Engineer: An asparagine just ahead of a helix marks the site on our target, a PqqD family protein from Bacteroidales. The binder is a nanobody.

The target sequence is: MRIRKGFVLRKICGEWVIEGEGLEQIDFNKLVILNTSAAYLWEQVEEKEFSVEQLADLLIKRYGIARELAVRDAASLCEQWVKVGLVE

The starting nanobody is: QVQLVESGGGLVRTGGSLRLSCAASGSSFTIYIAKWYRQAPGLQREWIATIYRNGETEYASSVEGRFTGSRENEETVYLYLNNLEPEDTAVYYCEVDRLSDGRSYWGQGTQVTVSS

How do they meet?

Analyst: Every structure and effect here comes from computation, not measurement. Numbering is sequential along each chain and follows no antibody scheme. That asparagine, target N35, hydrogen bonds to the backbone of the binder's CDR3 loop, while binder D97 engages target T36 and S37 beside it. Binder Y32 and L99 rest on a helical face around target L59 and D73, and CDR2 reaches target R62 and Y63.

Engineer: Does Y to R at position 52, with D to N at position 97, improve or worsen binding?

Analyst: It is predicted to worsen it greatly. Binder Y52 lies against target R62, and D97 hydrogen bonds to the S37 side chain and the backbone of T36 and S37. The variant has no reliable pose. Arginine may repel R62, and asparagine gives up a charge suited to the start of a helix, but the two effects can't be separated.

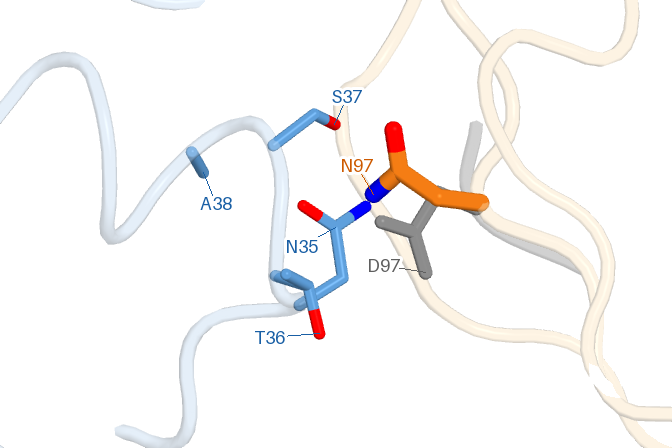
D to N at position 97, overlaid on the earlier pose, with the old side chain gray, the new one orange and target N35 to A38 blue. Here and below, any dashes link polar atoms that lie close in one sampled model; the discussion ignores those that don't recur across predictions.

Engineer: Good or bad for binding: G to L at position 102?

Analyst: Very bad, by the prediction. In CDR3, G102 makes a backbone-to-backbone hydrogen bond with target N35. With leucine the binder can't be placed with confidence, perhaps because the loop needs glycine's small size or flexibility.

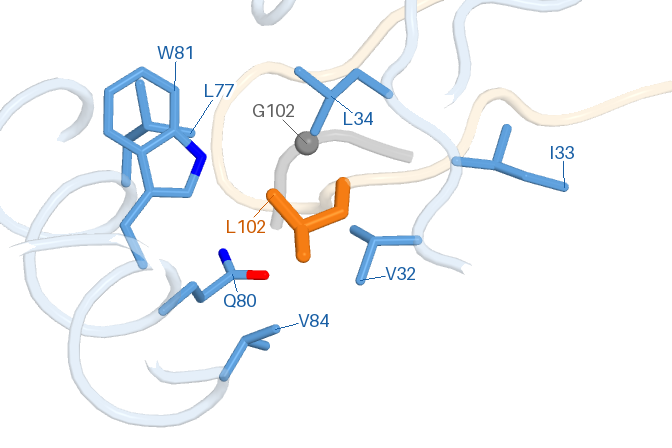
G to L at position 102, with target I33, L34, Q80 and W81.

Engineer: Does Y to L at position 32, plus R to L at position 103, damage the interface?

Analyst: Yes, predicted binding suffers badly. Y32 in CDR1 covers target L59, Y63 and I65 and hydrogen bonds to D73, while binder R103 bonds to target N35 through its backbone. No dependable pose emerges. Leucine lacks tyrosine's reach and hydroxyl, though either change could be responsible.

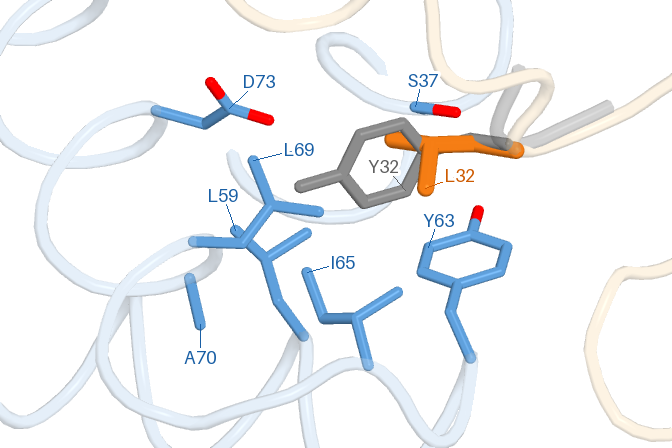
Y to L at position 32, with target L59, Y63, I65 and D73.

Engineer: Is binding better or worse with Y to P at position 32 and N to R at position 54?

Analyst: It is computed to be far worse. Besides Y32, this replaces a CDR2 asparagine that hydrogen bonds to the target backbone at R62 and Y63. The new placement is uncertain. Proline may distort CDR1, or arginine may fit poorly near the positive R62.

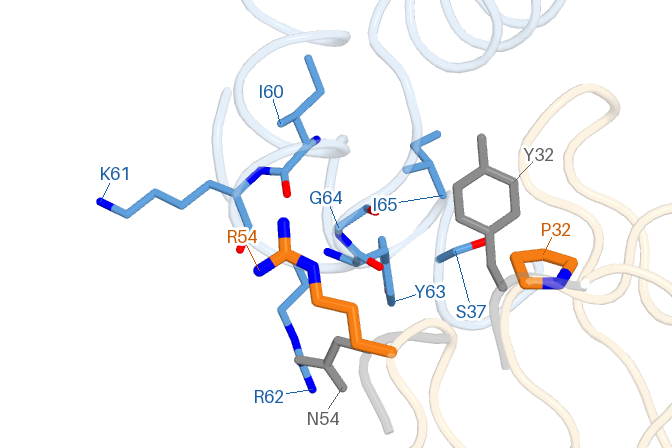
Y to P at position 32 and N to R at position 54, overlaid on the earlier pose, with target R62, Y63 and I65.

Engineer: Good or bad: S to T at position 28 with L to D at position 99?

Analyst: Bad, with a large predicted loss. Binder S28 hydrogen bonds to target R72, and L99 nestles among target A38, L41, L59, D73 and L77. The variant's contacts can't be trusted. I suspect the aspartate, a charge among hydrophobic residues and beside another acid, but it isn't tried alone.

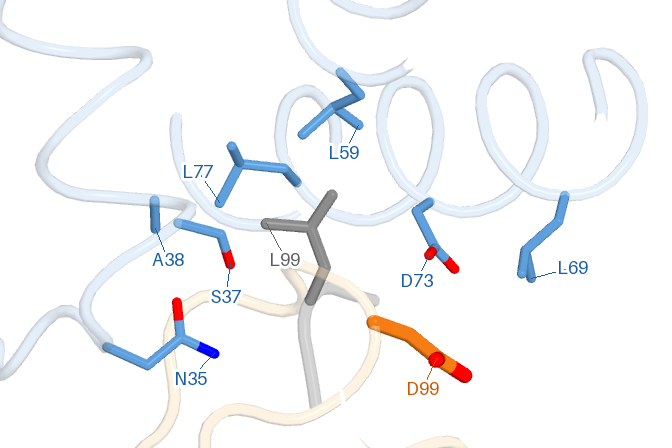
L to D at position 99, with target A38, L59, D73 and L77.

Engineer: Would D to F at position 97 harm the interface?

Analyst: Yes, binding is expected to suffer severely. Phenylalanine's ring can't reproduce the aspartate's hydrogen bonds to target T36 and S37, and no convincing pose remains. This polar spot probably has little use for hydrophobic bulk.

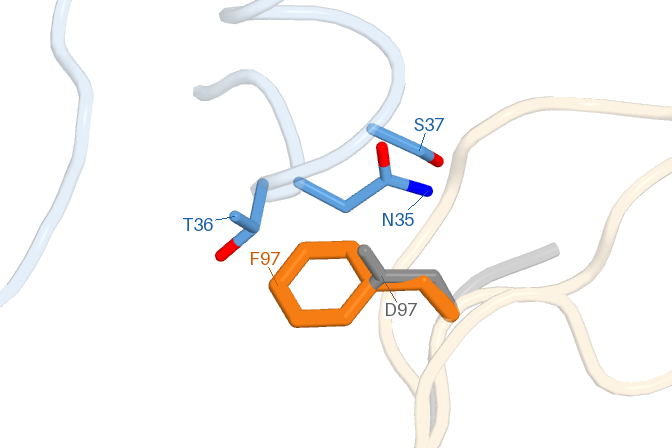
D to F at position 97, overlaid on the earlier pose, with target N35, T36 and S37.

Engineer: Can you tell me whether D to L at position 101 improves or worsens binding?

Analyst: It worsens predicted binding. Binder D101 only grazes target L77, whereas leucine contacts L34, Q80, W81 and V84, and its backbone bonds to Q80. CDR3 gains other links, including a salt bridge from R103 to target E15. However, binder S28 and K35 lose hydrogen bonds to target R72 and T36, and binder S100 leaves target D73. Reaching the new patch may pull the binder out of its original fit.

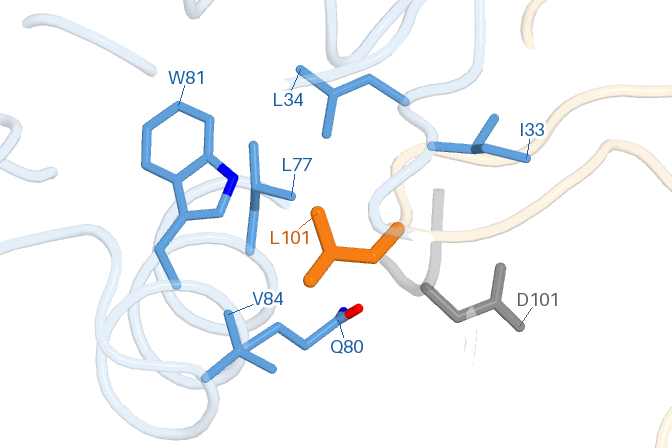
D to L at position 101, with the old binder overlaid on the new pose beside target L34, Q80, W81 and V84.

Engineer: Is D to E at position 97 good or bad?

Analyst: Very bad in the prediction. The charge is kept, yet the binder has no settled position. That suggests the bonds to target T36 and S37 depend on aspartate's exact length.

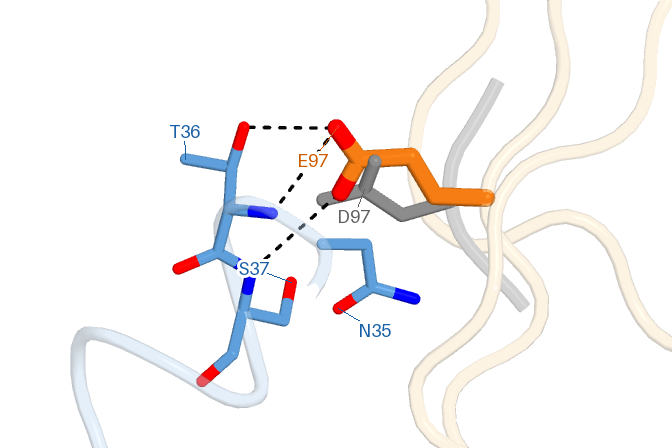
D to E at position 97, with target N35, T36 and S37.

Engineer: Does S to Q at position 28 damage the interface?

Analyst: No, it is predicted to benefit binding, and this variant replaces the starting design as the incumbent. Serine in CDR1 hydrogen bonds to target R72 through side chain and backbone, while glutamine lies against R72 instead. Its greater length may suit that long arginine, although the contacts don't show why the trade pays.

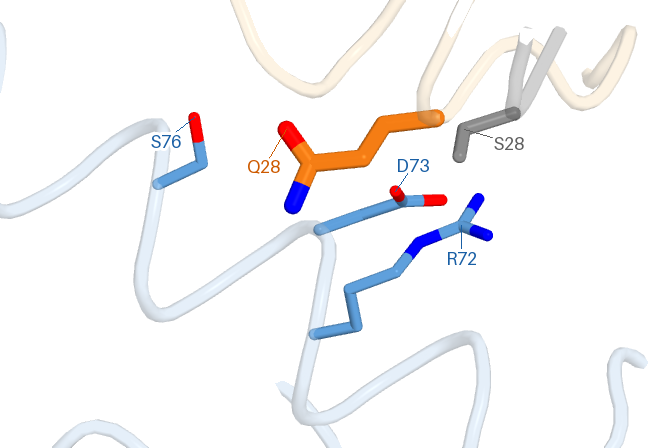
S to Q at position 28, with target R72, D73 and S76.

Engineer: Does Y to N at position 32 improve on the incumbent or worsen it?

Analyst: It sharply worsens modelled binding, and the pose becomes uncertain. Asparagine can hydrogen bond, but is probably too short to cover target L59, Y63 and I65 and reach D73. This single change points to the tyrosine itself.

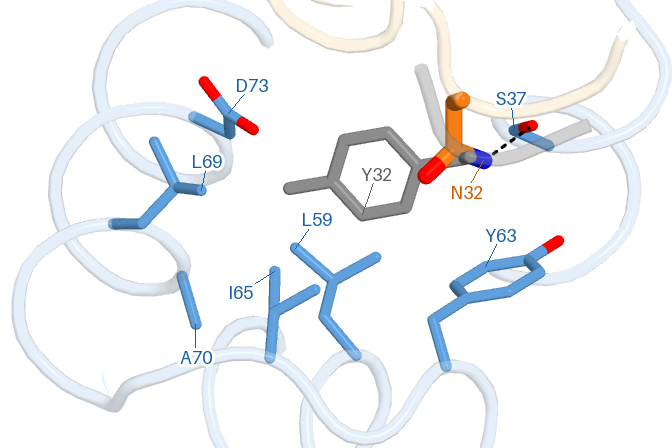
Y to N at position 32, with target L59, Y63, I65 and D73.

Engineer: Good or bad: D to N at position 97 with D to H at position 101?

Analyst: Bad, predicted to fall far below the incumbent. Binder D101 merely brushes target L77 and Q80, whereas D97 holds the start of the target helix. There is no trustworthy new pose. The other results at 97 make asparagine the likelier cause, but histidine may contribute.

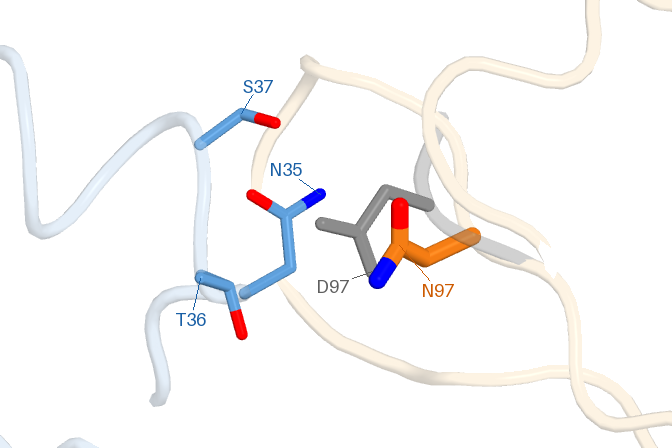
D to N at position 97, with target N35, T36 and S37.

Engineer: Would K to H at position 35 of the binder hurt the interface?

Analyst: Yes, computed binding drops steeply. Lysine hydrogen bonds to target T36, which the shorter histidine hardly reaches. Binder Q28 also loses target R72, and binder Y52 and N54 lose contacts with target R62. Such scattered losses suggest a wider shift in how the binder sits, beyond one missing bond.

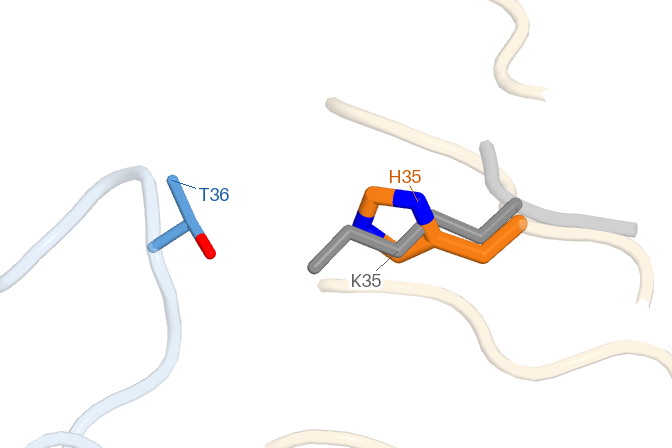
K to H at position 35, with target T36.

Engineer: Is binding improved or worsened by G to R at position 55 and T to N at position 57?

Analyst: Improved, by the prediction, so both join Q28 in the incumbent. Neither original CDR2 residue touches the target steadily. Afterwards R55 just skims target R62, and N57 still has no lasting contact. Binder S100 gains a backbone bond with target L77, while binder I33 and K35 let go of target T36, and Y52 of target R62. So the K35 bond looks dispensable. The benefit may be indirect, and neither change can take sole credit.

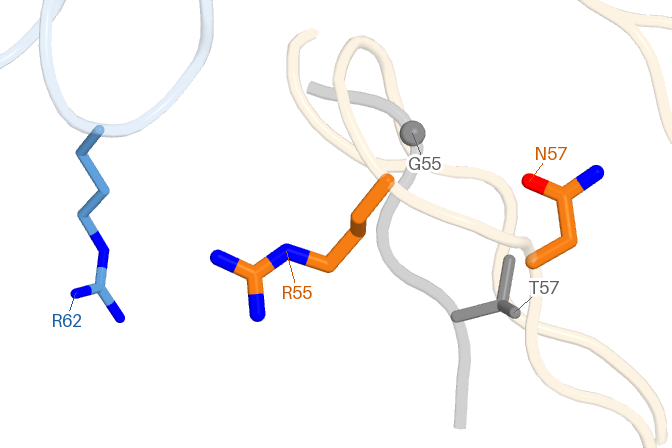
G to R at position 55 and T to N at position 57, with target R62.

Engineer: Good or bad for binding: L to I at position 99?

Analyst: Good, as modelled, and the incumbent takes it on. Leucine touches target S37, L41, L59, D73 and L77, while isoleucine keeps L59 and D73. The narrower contact doesn't explain the gain. Possibly branching near the backbone steadies CDR3 while keeping the position hydrophobic.

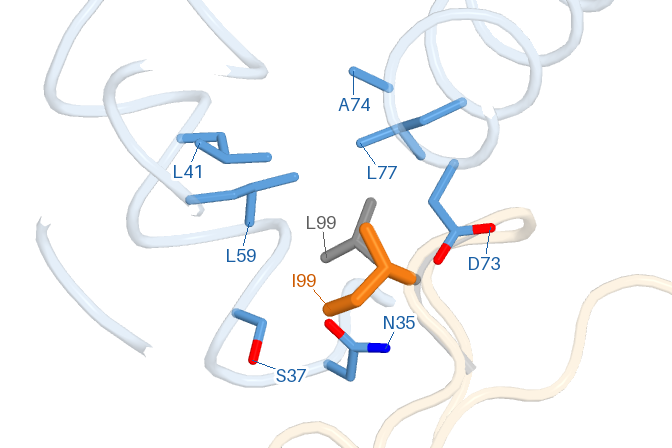
L to I at position 99, with target S37, L41, L59, D73 and L77.

Engineer: Does R to L at position 98 damage the interface?

Analyst: Yes, expected binding suffers greatly. Both residues bond to target N35 through their backbone. Elsewhere contacts appear, such as binder T30 against target I65, but binder D97 loses its packing on target S37 and its bond to that residue's backbone, and binder N54 leaves target G64. Arginine may help hold CDR3 in shape.

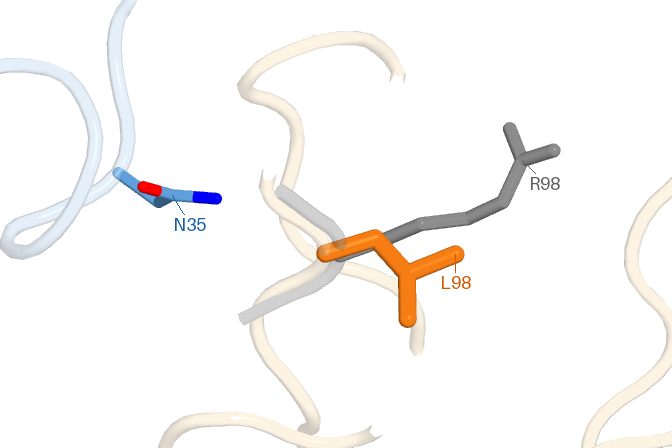
R to L at position 98, with target N35.

Engineer: Does I to T at position 99 improve or worsen binding?

Analyst: It is predicted to worsen it. Threonine keeps target L59 and D73 and adds a hydrogen bond to S37. Yet binder D97 loses its bond to the S37 backbone, and binder Y32 and R53 lose packing on target D73 and Y63 respectively. Threonine branches like isoleucine, so hydrophobic bulk seems to matter too.

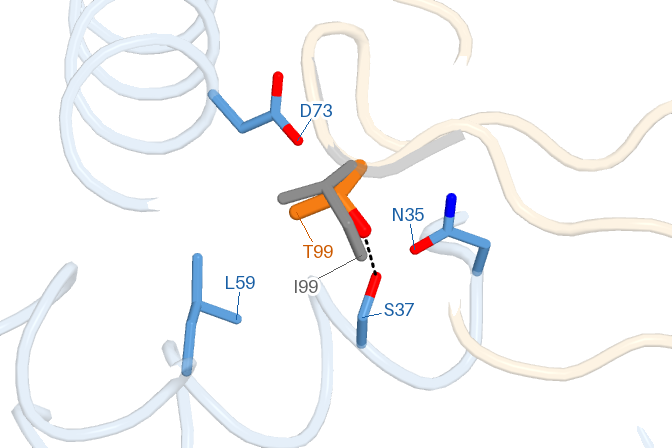
I to T at position 99, with target S37, L59 and D73.

Engineer: Which design comes out best?

Analyst: The one with S to Q at position 28, G to R at position 55, T to N at position 57 and L to I at position 99. Its predicted binding is far better than the start's, with a confidently modelled interface.

Its sequence is: QVQLVESGGGLVRTGGSLRLSCAASGSQFTIYIAKWYRQAPGLQREWIATIYRNRENEYASSVEGRFTGSRENEETVYLYLNNLEPEDTAVYYCEVDRISDGRSYWGQGTQVTVSS

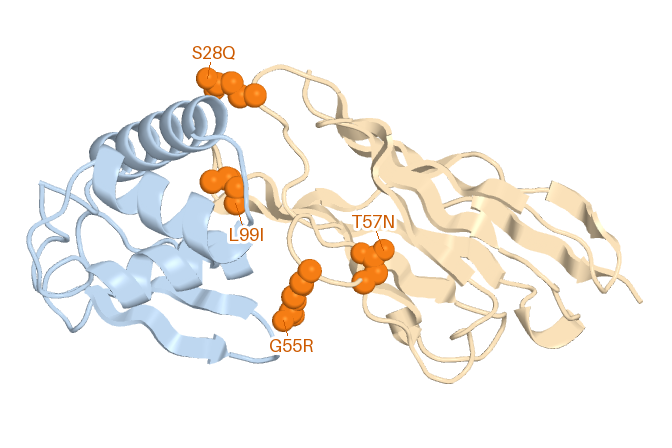
The whole final complex, with the target pale blue, the binder pale orange and side chains that differ from the start as orange spheres.

Engineer: So what does this target want from a binder?

Analyst: The predictions favor aspartate at binder position 97, capping the target helix at T36 and S37, and a CDR3 backbone that bonds to target N35, with R98 and G102 retained. They favor tyrosine at 32, spanning target L59, Y63 and I65 and bonding to D73, with hydrophobic isoleucine at 99 on the same face. Around these, they prefer glutamine at 28 against target R72, lysine over histidine at 35, and R55 with N57 as a pair.

They argue against resizing D97, shrinking Y32, making position 99 polar, or placing leucine at 98, 101 or 102. New contacts offer no assured gain in predicted binding when they displace established ones.